The target was coenzyme F420:L-glutamate ligase.

Target sequence: MEFKEILRRRRSVRKFSPQPLPDAVVDRLVDEALTAPSARNTRSTRLLIVDDPALLARMSDMRDYGSAFLKNAPLAVVVLGETASCDLWRENAAIVATTLQLACVDEGLASCWVHIHGRPRRKDAPDGERAADYLRTFLPIPDNCEPLCALAVGYSDFTPADLPPFDKSEKIVRVQ

Starting minibinder sequence: SLEEEIAHLKRVLKVIEADLQELYMNDYDEEDEEQVKQVDELFEMREEVKEEIAELEEELANQ

Folding the sequences together gives this model.
């Protein structure tokens, strides 16, 4: 697929076919995502691949809002950062996650970002259990890693509504 | 204390605003009844928390 078409097609899609992804497709996505640049060439980002429906259903309860659709995805990719190896581990993880979303479009797949880092599990308890702490109770997240986000990934026939146009000129300053 | 309660509510408000921001940044779909319900709930909670903060800040200022 042409790169401009990938950029145009990438949308946050929350409705997925239950069709599982072939291992070869998952292997390509992971390989392409991990070619992403990293600060100081630390390669501080790891991927945790989750395709068990029971685990996906448990993951869907990690936040009051923004995670519920995970139980209906055939795959979630938890994007982890090695926090001690790089002070820019969040930036590195975000680059890998975005690269993975673009790779999904190239493979004819849809995806959606579910943020984890810094989020409480329950909105009325902002100082209580963290979404990440909840996930550690049943996912094999290494002690030296923190989850940034999860990407829901799957095949989808859903066509998102067109985004409203916006004036990009205010986002660009050309230095004379 | 009033100060501690205000600080707690301001953290609750930040969570609500972050959840709204994520829904909008993830291509909010106004044709999805579940997403519309979530946004409406979050807007209502945001306004209630803002009002409560304002009341407590006024009470603190009058001490």
């Amino acid at each position: 697929m042409e790169f401009k078409e990938i950029l145009r097609r990438r949308r946050s899609v929350r409705k997925f076919s239950p069709q599982p992804l072939p291992d070869a497709v998952v292997d390509r996505l992971v390989d392409e995502a991990l070619t992403a640049p990293s600060a100081r060439n630390t390669r501080s980002t790891r991927l945790l691949i989750v395709d068990d429906p029971a685990l996906l259903a448990r993951m869907s309860d990690m936040r009051d809002y923004g995670s519920a659709f995970l139980k209906n995805a055939p795959l979630a990719v938890v994007v982890l950062g090695e926090t001690a190896s790089c002070d820019l581990w969040r930036e590195n993880a975000a680059i890998v996650a975005t690269t993975l979303q673009l790779a999904c479009v190239d493979e004819g797949l849809a995806s959606c970002w579910v943020h984890i880092h810094g989020r409480p599990r329950r909105k009325d308890a902002p100082d209580g259990e963290r979404a990440a702490d909840y996930l550690r109770t049943f996912l094999p997240i290494p002690d030296n890693c923190e989850p940034l986000c999860a990407l829901a990934v799957g095949y989808s026939d859903f066509t998102p509504a067109d985004l409203p146009p916006f004036d990009k000129s205010e986002k660009i300053v050309r230095v004379q | 204390s009033l100060e501690e309660e205000i600080a707690h509510l301001k953290r609750v408000l930040k969570v609500i605003e972050a959840d709204l921001q994520e829904l909008y940044m993830n291509d909010y779909d106004e044709e999805d009844e579940e997403q519309v319900k979530q946004v409406d709930e979050l807007f209502e909670m945001r306004e209630e928390v803002k009002e409560e903060i304002a009341e407590l800040e006024e009470e603190l200022a009058n001490q």

All structures and binding outcomes here were predicted by computation, and none was measured in an assay.

The first round combined V12G in the binder's first helix with Q38R and M45F in its second. V12 had rested against target P126, Q38 against Y65, and M45 against Y65 and K123. In the presence of these edits, predicted binding was diminished. The variant could not be placed reliably on the target. Glycine removes a nonpolar contact and tends to loosen a helix, but its effect was not separable from the others.

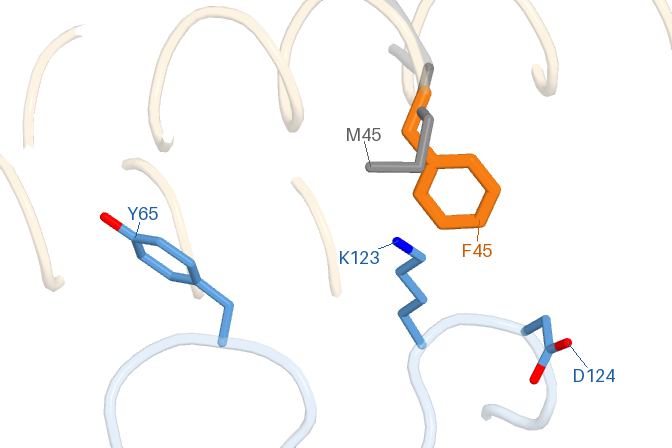
M45F near target Y65, K123 and D124, with the old side chain in gray, the new one in orange and target residues in blue. Here and below, any dashes link polar atoms that lie close in one sampled model; some don't hold up in repeat predictions, and the text doesn't count them.

R11Y replaced a first-helix arginine that lay against target P126 and formed a salt bridge with D127. The variant was predicted to bind less tightly than its parent, the starting design. No dependable binding mode emerged. Tyrosine has no positive charge to offer an aspartate, which probably contributed.

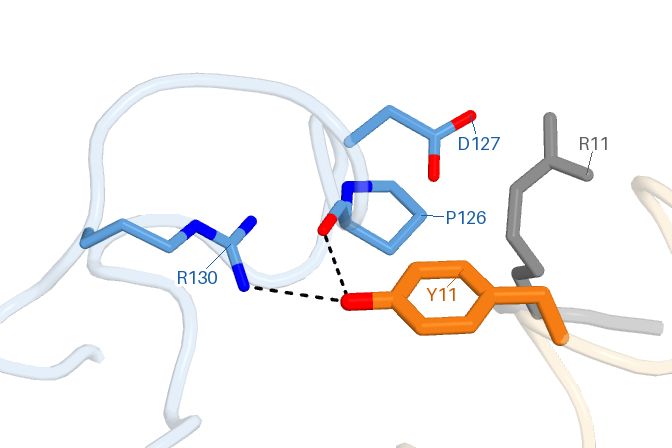
R11Y near target P126, D127 and R130.

The next round paired D27E, in the loop between the helices, with Q38M. D27 had formed a salt bridge with target R11, hydrogen-bonded to the S12 backbone and touched L163; Q38 had met Y65. Following these edits, the binder was predicted to bind more strongly. E27 kept the aspartate's contacts and added a salt bridge to target R10 and a hydrogen bond to the S12 side chain, which binder N26 gave up. M38 stayed against Y65. Glutamate's longer reach was a plausible cause, although neither edit was tried alone. Both were carried into the new parent.

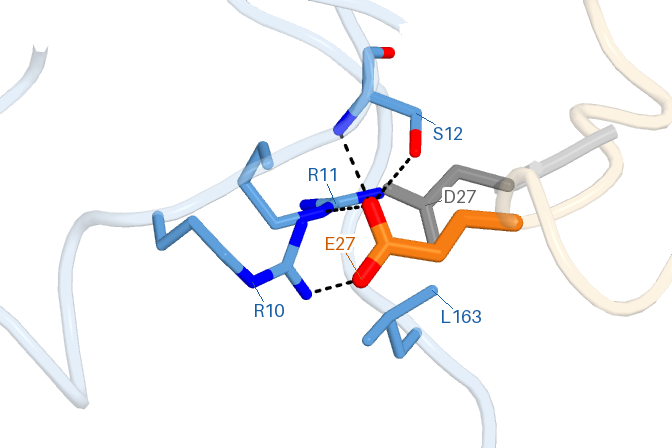
D27E among target R10, R11, S12 and L163.

R11K, A18K and D19H all lay in the first helix. Binder R11 had paired with target D127, A18 had grazed R119, and D19 had formed salt bridges with R63 and R119 beside Y65. The predicted outcome for engagement of the target was a loss. The binder settled differently, and none of the new residues held a steady contact. Adding a positive charge and removing a negative one near the target's arginines may have disfavored the original arrangement.

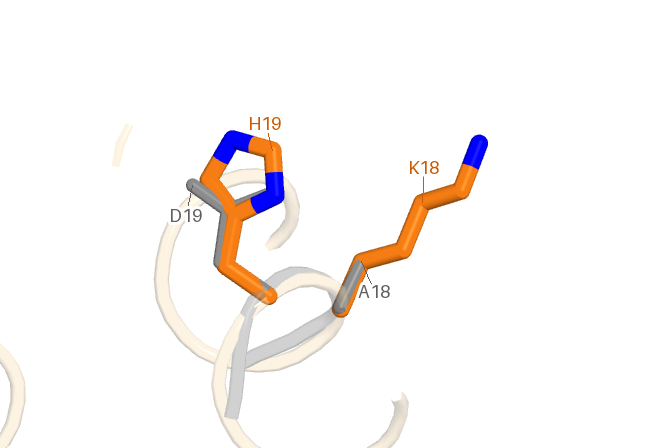
D19H and A18K, with the old binder laid onto the new pose and no target residue near enough to draw.

E27Q and E31K removed acids from the loop, where E27 had bridged target R10 and R11, and E31 had touched A161. With these edits present, modelled binding appeared diminished. Q27 hydrogen-bonded to target R11 and the S12 backbone but lacked the salt bridges, while K31 found no lasting partner. An amide preserves glutamate's shape without its charge, so the result suggested that charge mattered here, though E31K may have shared the cost.

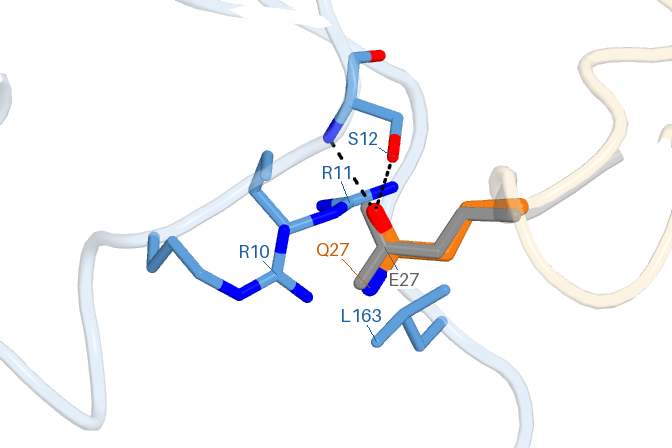
E27Q beside target R10, R11, S12 and L163.

E22N altered a first-helix glutamate that formed salt bridges with target R63 and R119, lay against H115 and hydrogen-bonded to its backbone. The variant was predicted to bind far less tightly than the parent. N22 managed only a hydrogen bond to R119, and binder D19 lost its own salt bridge to that arginine. A shorter, neutral side chain apparently could not sustain this charged network.

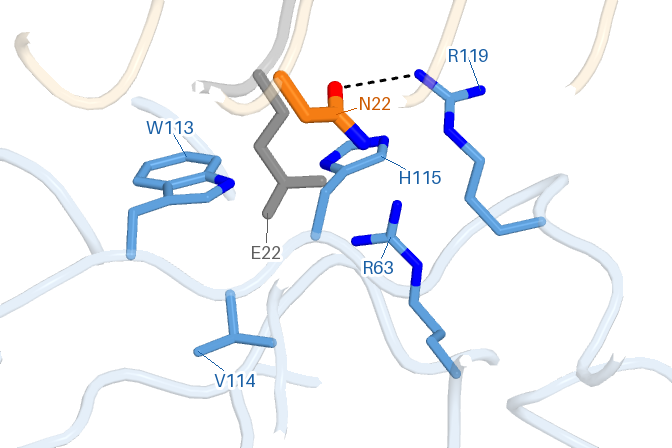
E22N with target R63, H115 and R119.

D19M exchanged the neighboring acid, which had paired with target R63 and R119 and touched Y65. Following this edit, predicted binding was much weaker. The model gave no trustworthy placement of the binder. Methionine probably surrendered the salt bridges without supplying enough in their place.

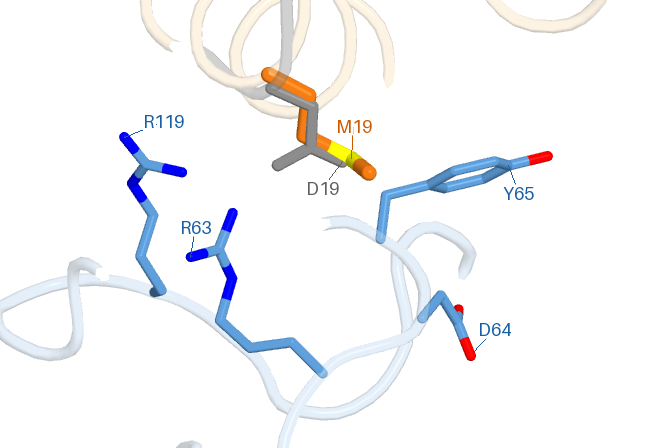
D19M near target R63, Y65 and R119, with the variant laid onto the earlier design's pose.

N26M and Q35W came next. N26, at the end of the first helix, had nestled against target S12, C112 and W113, hydrogen-bonding to R14 through its own backbone and to the backbone of W113. Q35, in the second helix, had met R14. The computed outcome was a large loss. W35 still touched R14, and M26 still touched C112 and W113, but the bond to the W113 backbone was gone, as methionine lacks the amide to make it. The disturbance may have spread, since binder D19 and E22 also lost contacts. Neither edit was isolated.

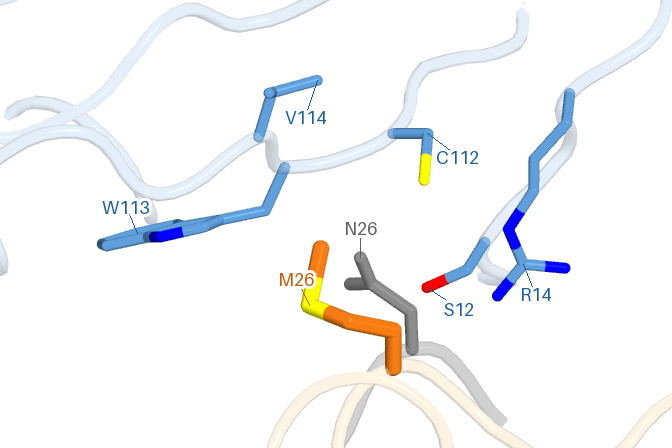
N26M among target S12, R14, C112 and W113.

E22S, at the glutamate held by target R63, R119 and H115, was combined with L42H, at a second-helix leucine resting on Y65. In their presence, predicted binding was greatly diminished. The complex could not be modelled with confidence. Losing a charge pair and making a nonpolar contact more polar could each have contributed.

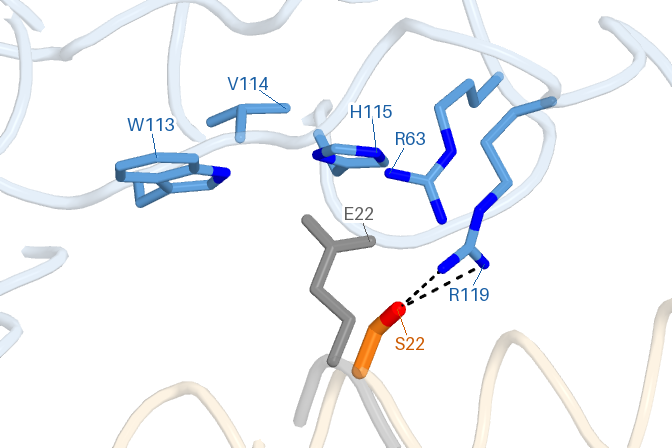
E22S near target R63, H115 and R119.

Another round brought together R11K, A18M and E22Y. Binder R11 had engaged target P126 and D127, A18 had brushed R119, and E22 had bridged R63 and R119. This variant was expected to bind less tightly than the parent. K11 preserved the arginine's contacts, and M18 leaned on R119. Y22 lay against target V114 and H115 and hydrogen-bonded to the W113 backbone, while binder M25 lost touch with W113. The new contacts seemingly fell short of replacing the glutamate's salt bridges.

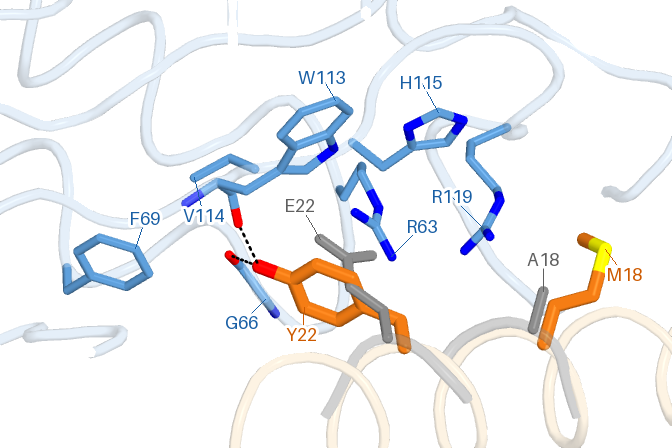
E22Y and A18M with target R63, W113, V114, H115 and R119.

E22N returned alongside D29I and Q35W. E22 had paired with the target's R63 and R119, loop residue D29 had skimmed F158, P160 and A161, and Q35 had met R14. Following these edits, the binder was predicted to bind much more weakly. It adopted another orientation, with I29 against target W113 and H115, W35 only grazing R14, and N22 disengaged. E22N had been costly by itself, and its companions did not rescue it.

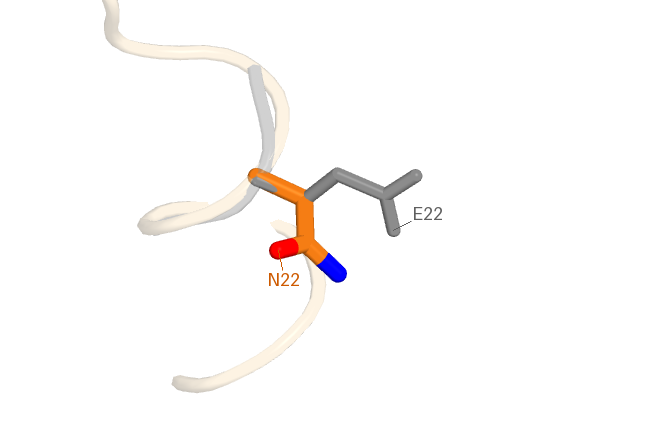
E22N, with the old binder laid onto the new pose and no target residue within drawing range.

E22S was then made alone, again removing the acid that paired with target R63 and R119. The predicted outcome for engagement was a large loss. S22 scarcely reached either arginine, and binder M25 came away from W113. As with asparagine, a short, uncharged side chain seemed inadequate here.

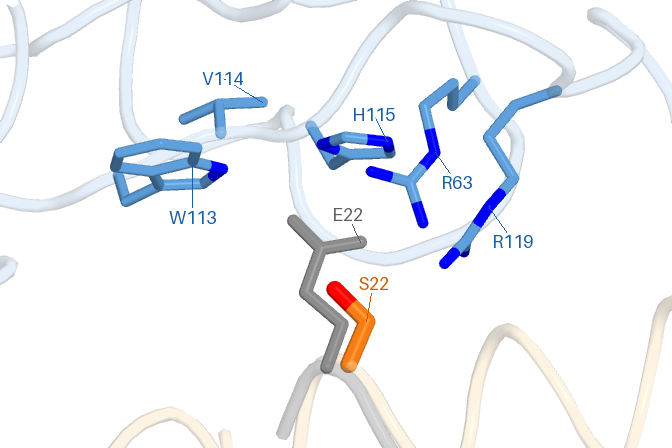
E22S beside target R63, W113, H115 and R119.

M25F changed a first-helix methionine that rested against target W113. In the presence of M25F, predicted binding was enhanced. F25 met the same tryptophan, while a hydrogen bond to target S12 passed from binder E27 to N26. The contacts alone did not explain the gain, but a rigid aromatic ring may fit an indole better than a flexible methionine does. M25F joined the parent.

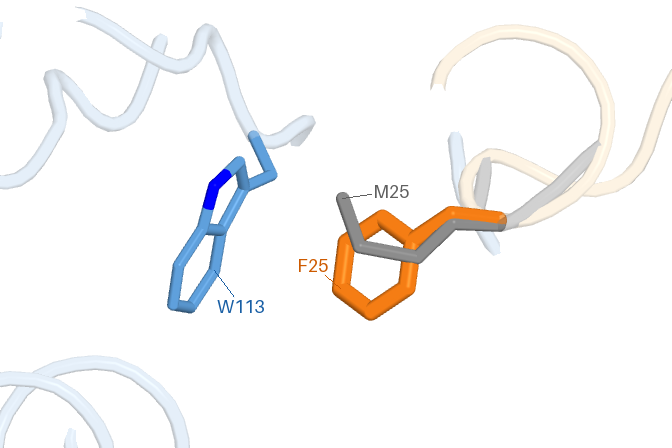
M25F next to target W113.

D19Y, L23A and M38E followed. In this parent, D19 had a salt bridge with target R63 and touched Y65, L23 in the first helix had brushed R14, and M38 had lain against Y65. The variant was predicted to bind more tightly than the parent. Y19 fitted against target R63, Y65 and K123 and hydrogen-bonded to the P120 backbone. A23 grazed Y65, and E38 kept its contact there. Binder E22 left H115, while E27 regained its bond to S12. Tyrosine's broad ring and hydroxyl might have repaid the lost charge where methionine had not, though no edit could be credited individually. All were carried forward.

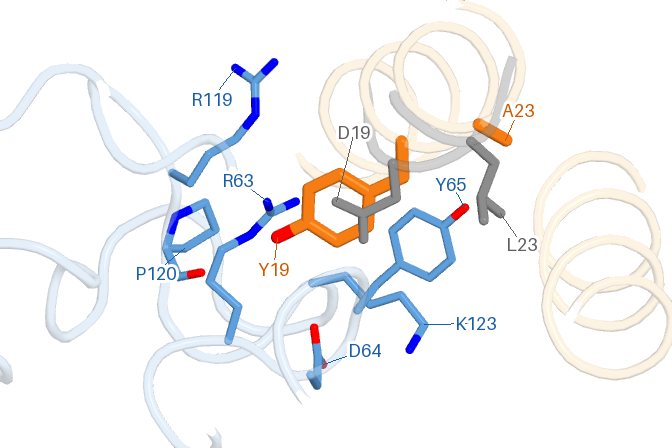
D19Y and L23A with target R63, Y65, P120 and K123.

F25R, D32E and E38K altered the phenylalanine against target W113, a loop aspartate marginally touching K15, and the glutamate beside Y65. Following these edits, modelled binding was much weaker. The binder shifted position, leaving R25 just brushing target R11, and E32 and K38 without steady partners. Lost aromatic contact and added positive charge facing an arginine-rich surface were both plausible causes.

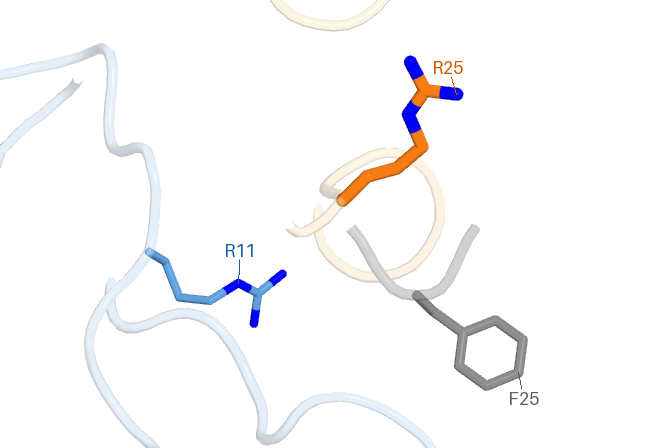
F25R near target R11, with the old binder laid onto the new pose.

Y19E, D29E and L42A were tried together. Y19 had engaged target R63, Y65, P120 and K123, D29 had skimmed the stretch around P160, and L42 had rested on Y65 and K123. The computed outcome was a large loss. E19 formed a salt bridge with target K123 but sat near the like-charged D64, and A42 fell out of contact. E29 touched F158 and hydrogen-bonded to the A161 backbone. These gains apparently did not offset the repulsion and the reduced packing around Y65.

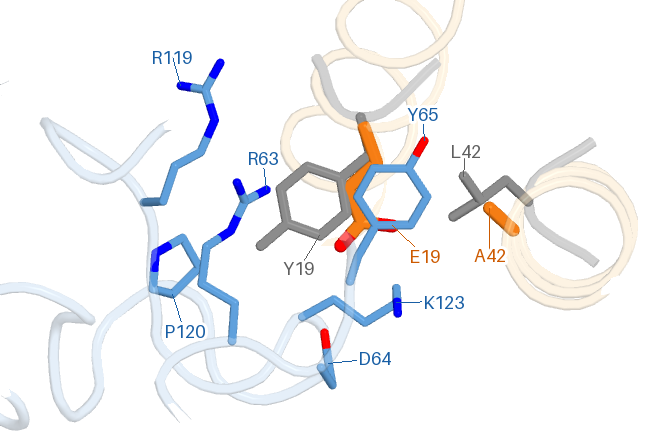
Y19E and L42A with target R63, D64, Y65 and K123.

E27L replaced the loop glutamate that bridged target R10 and R11, hydrogen-bonded to S12 and touched L163. With leucine present, predicted binding was greatly diminished. L27 made no persistent contact. Its side chain can neither pair with arginine nor accept a hydrogen bond, so this single edit supported the inference that the site favored an acid.

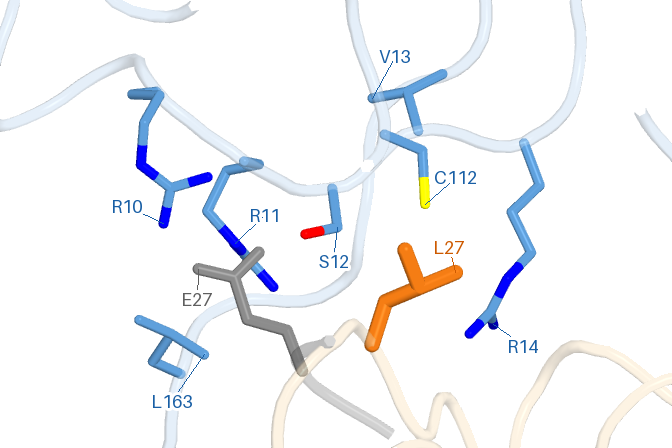
E27L near target R10, R11, S12 and L163.

F25Y, E31F and L42I changed residues that had touched target W113, A161, and Y65 with K123, respectively. The variant was predicted to bind far less tightly than the parent. It docked differently: Y25 moved to target R11 and F158, with a main-chain hydrogen bond to S12, F31 met R14, and I42 lost contact. The contacts did not reveal which edit drove the shift.

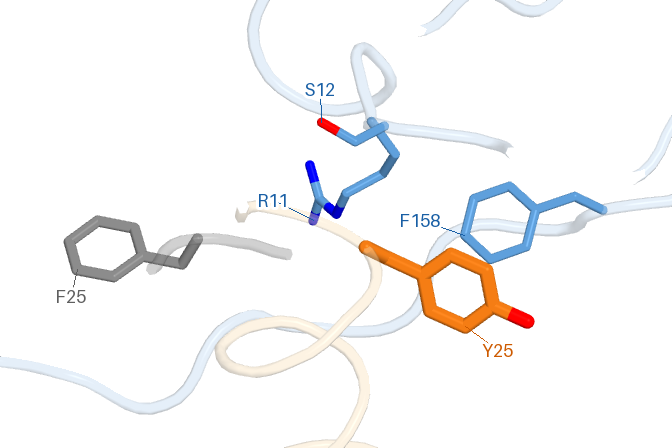
F25Y with target R11, S12 and F158, the old binder laid onto the new pose.

F25I exchanged the ring lying against target W113 for a branched aliphatic side chain. Following F25I, the binder was predicted to bind more weakly. I25 only grazed target S12 and no longer reached W113, and binder N26 lost its hydrogen bond to S12. Hydrophobicity alone seemed insufficient, since methionine and phenylalanine had both spanned a gap that the shorter isoleucine did not.

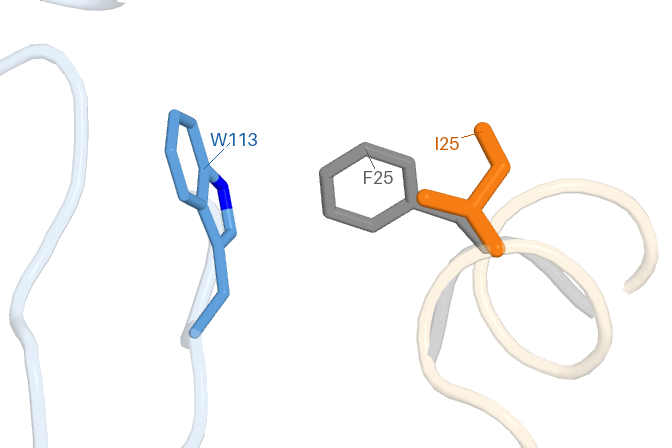
F25I next to target W113.

The best design overall differed from the start by D19Y, L23A, M25F, D27E and Q38E. It was predicted to bind far better than the starting design, with a confidently modelled interface.

Final sequence: SLEEEIAHLKRVLKVIEAYLQEAYFNEYDEEDEEQVKEVDELFEMREEVKEEIAELEEELANQ

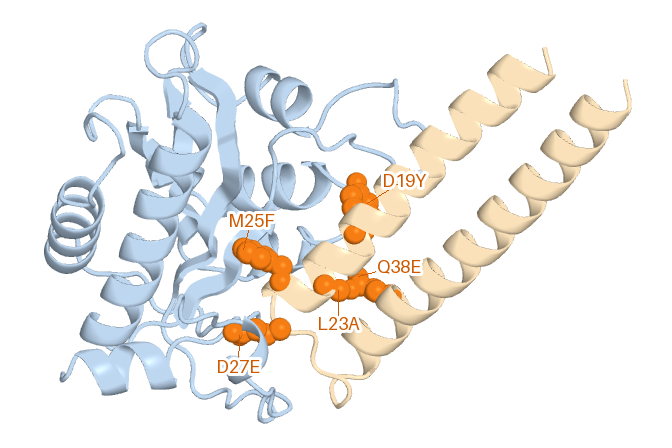
The final complex, with the target in pale blue, the binder in pale orange and side chains that differ from the start as orange spheres.

The predictions favored a binder that answered this target's arginines with well-placed acids: glutamate at position 22 for target R63 and R119, and at position 27 for target R10 and R11. Binder position 25 did best with phenylalanine against target W113, next to N26, whose amide could bond to that tryptophan's backbone. At position 19, the best design carried a tyrosine that lay among target R63, Y65 and K123 and reached the P120 backbone. A positive side chain at position 11 suited target D127, and nonpolar V12, V15, L42 and M45 covered target P126, P120, Y65 and K123, though these nonpolar residues were never varied singly.

The predictions disfavored neutral replacements at binder positions 22 and 27, methionine at 19, tyrosine at 11 and isoleucine at 25. On the weaker evidence of combined edits, they also argued against adding positive charge opposite the target's basic surface, placing glutamate at 19 beside target D64, and replacing N26 or L42.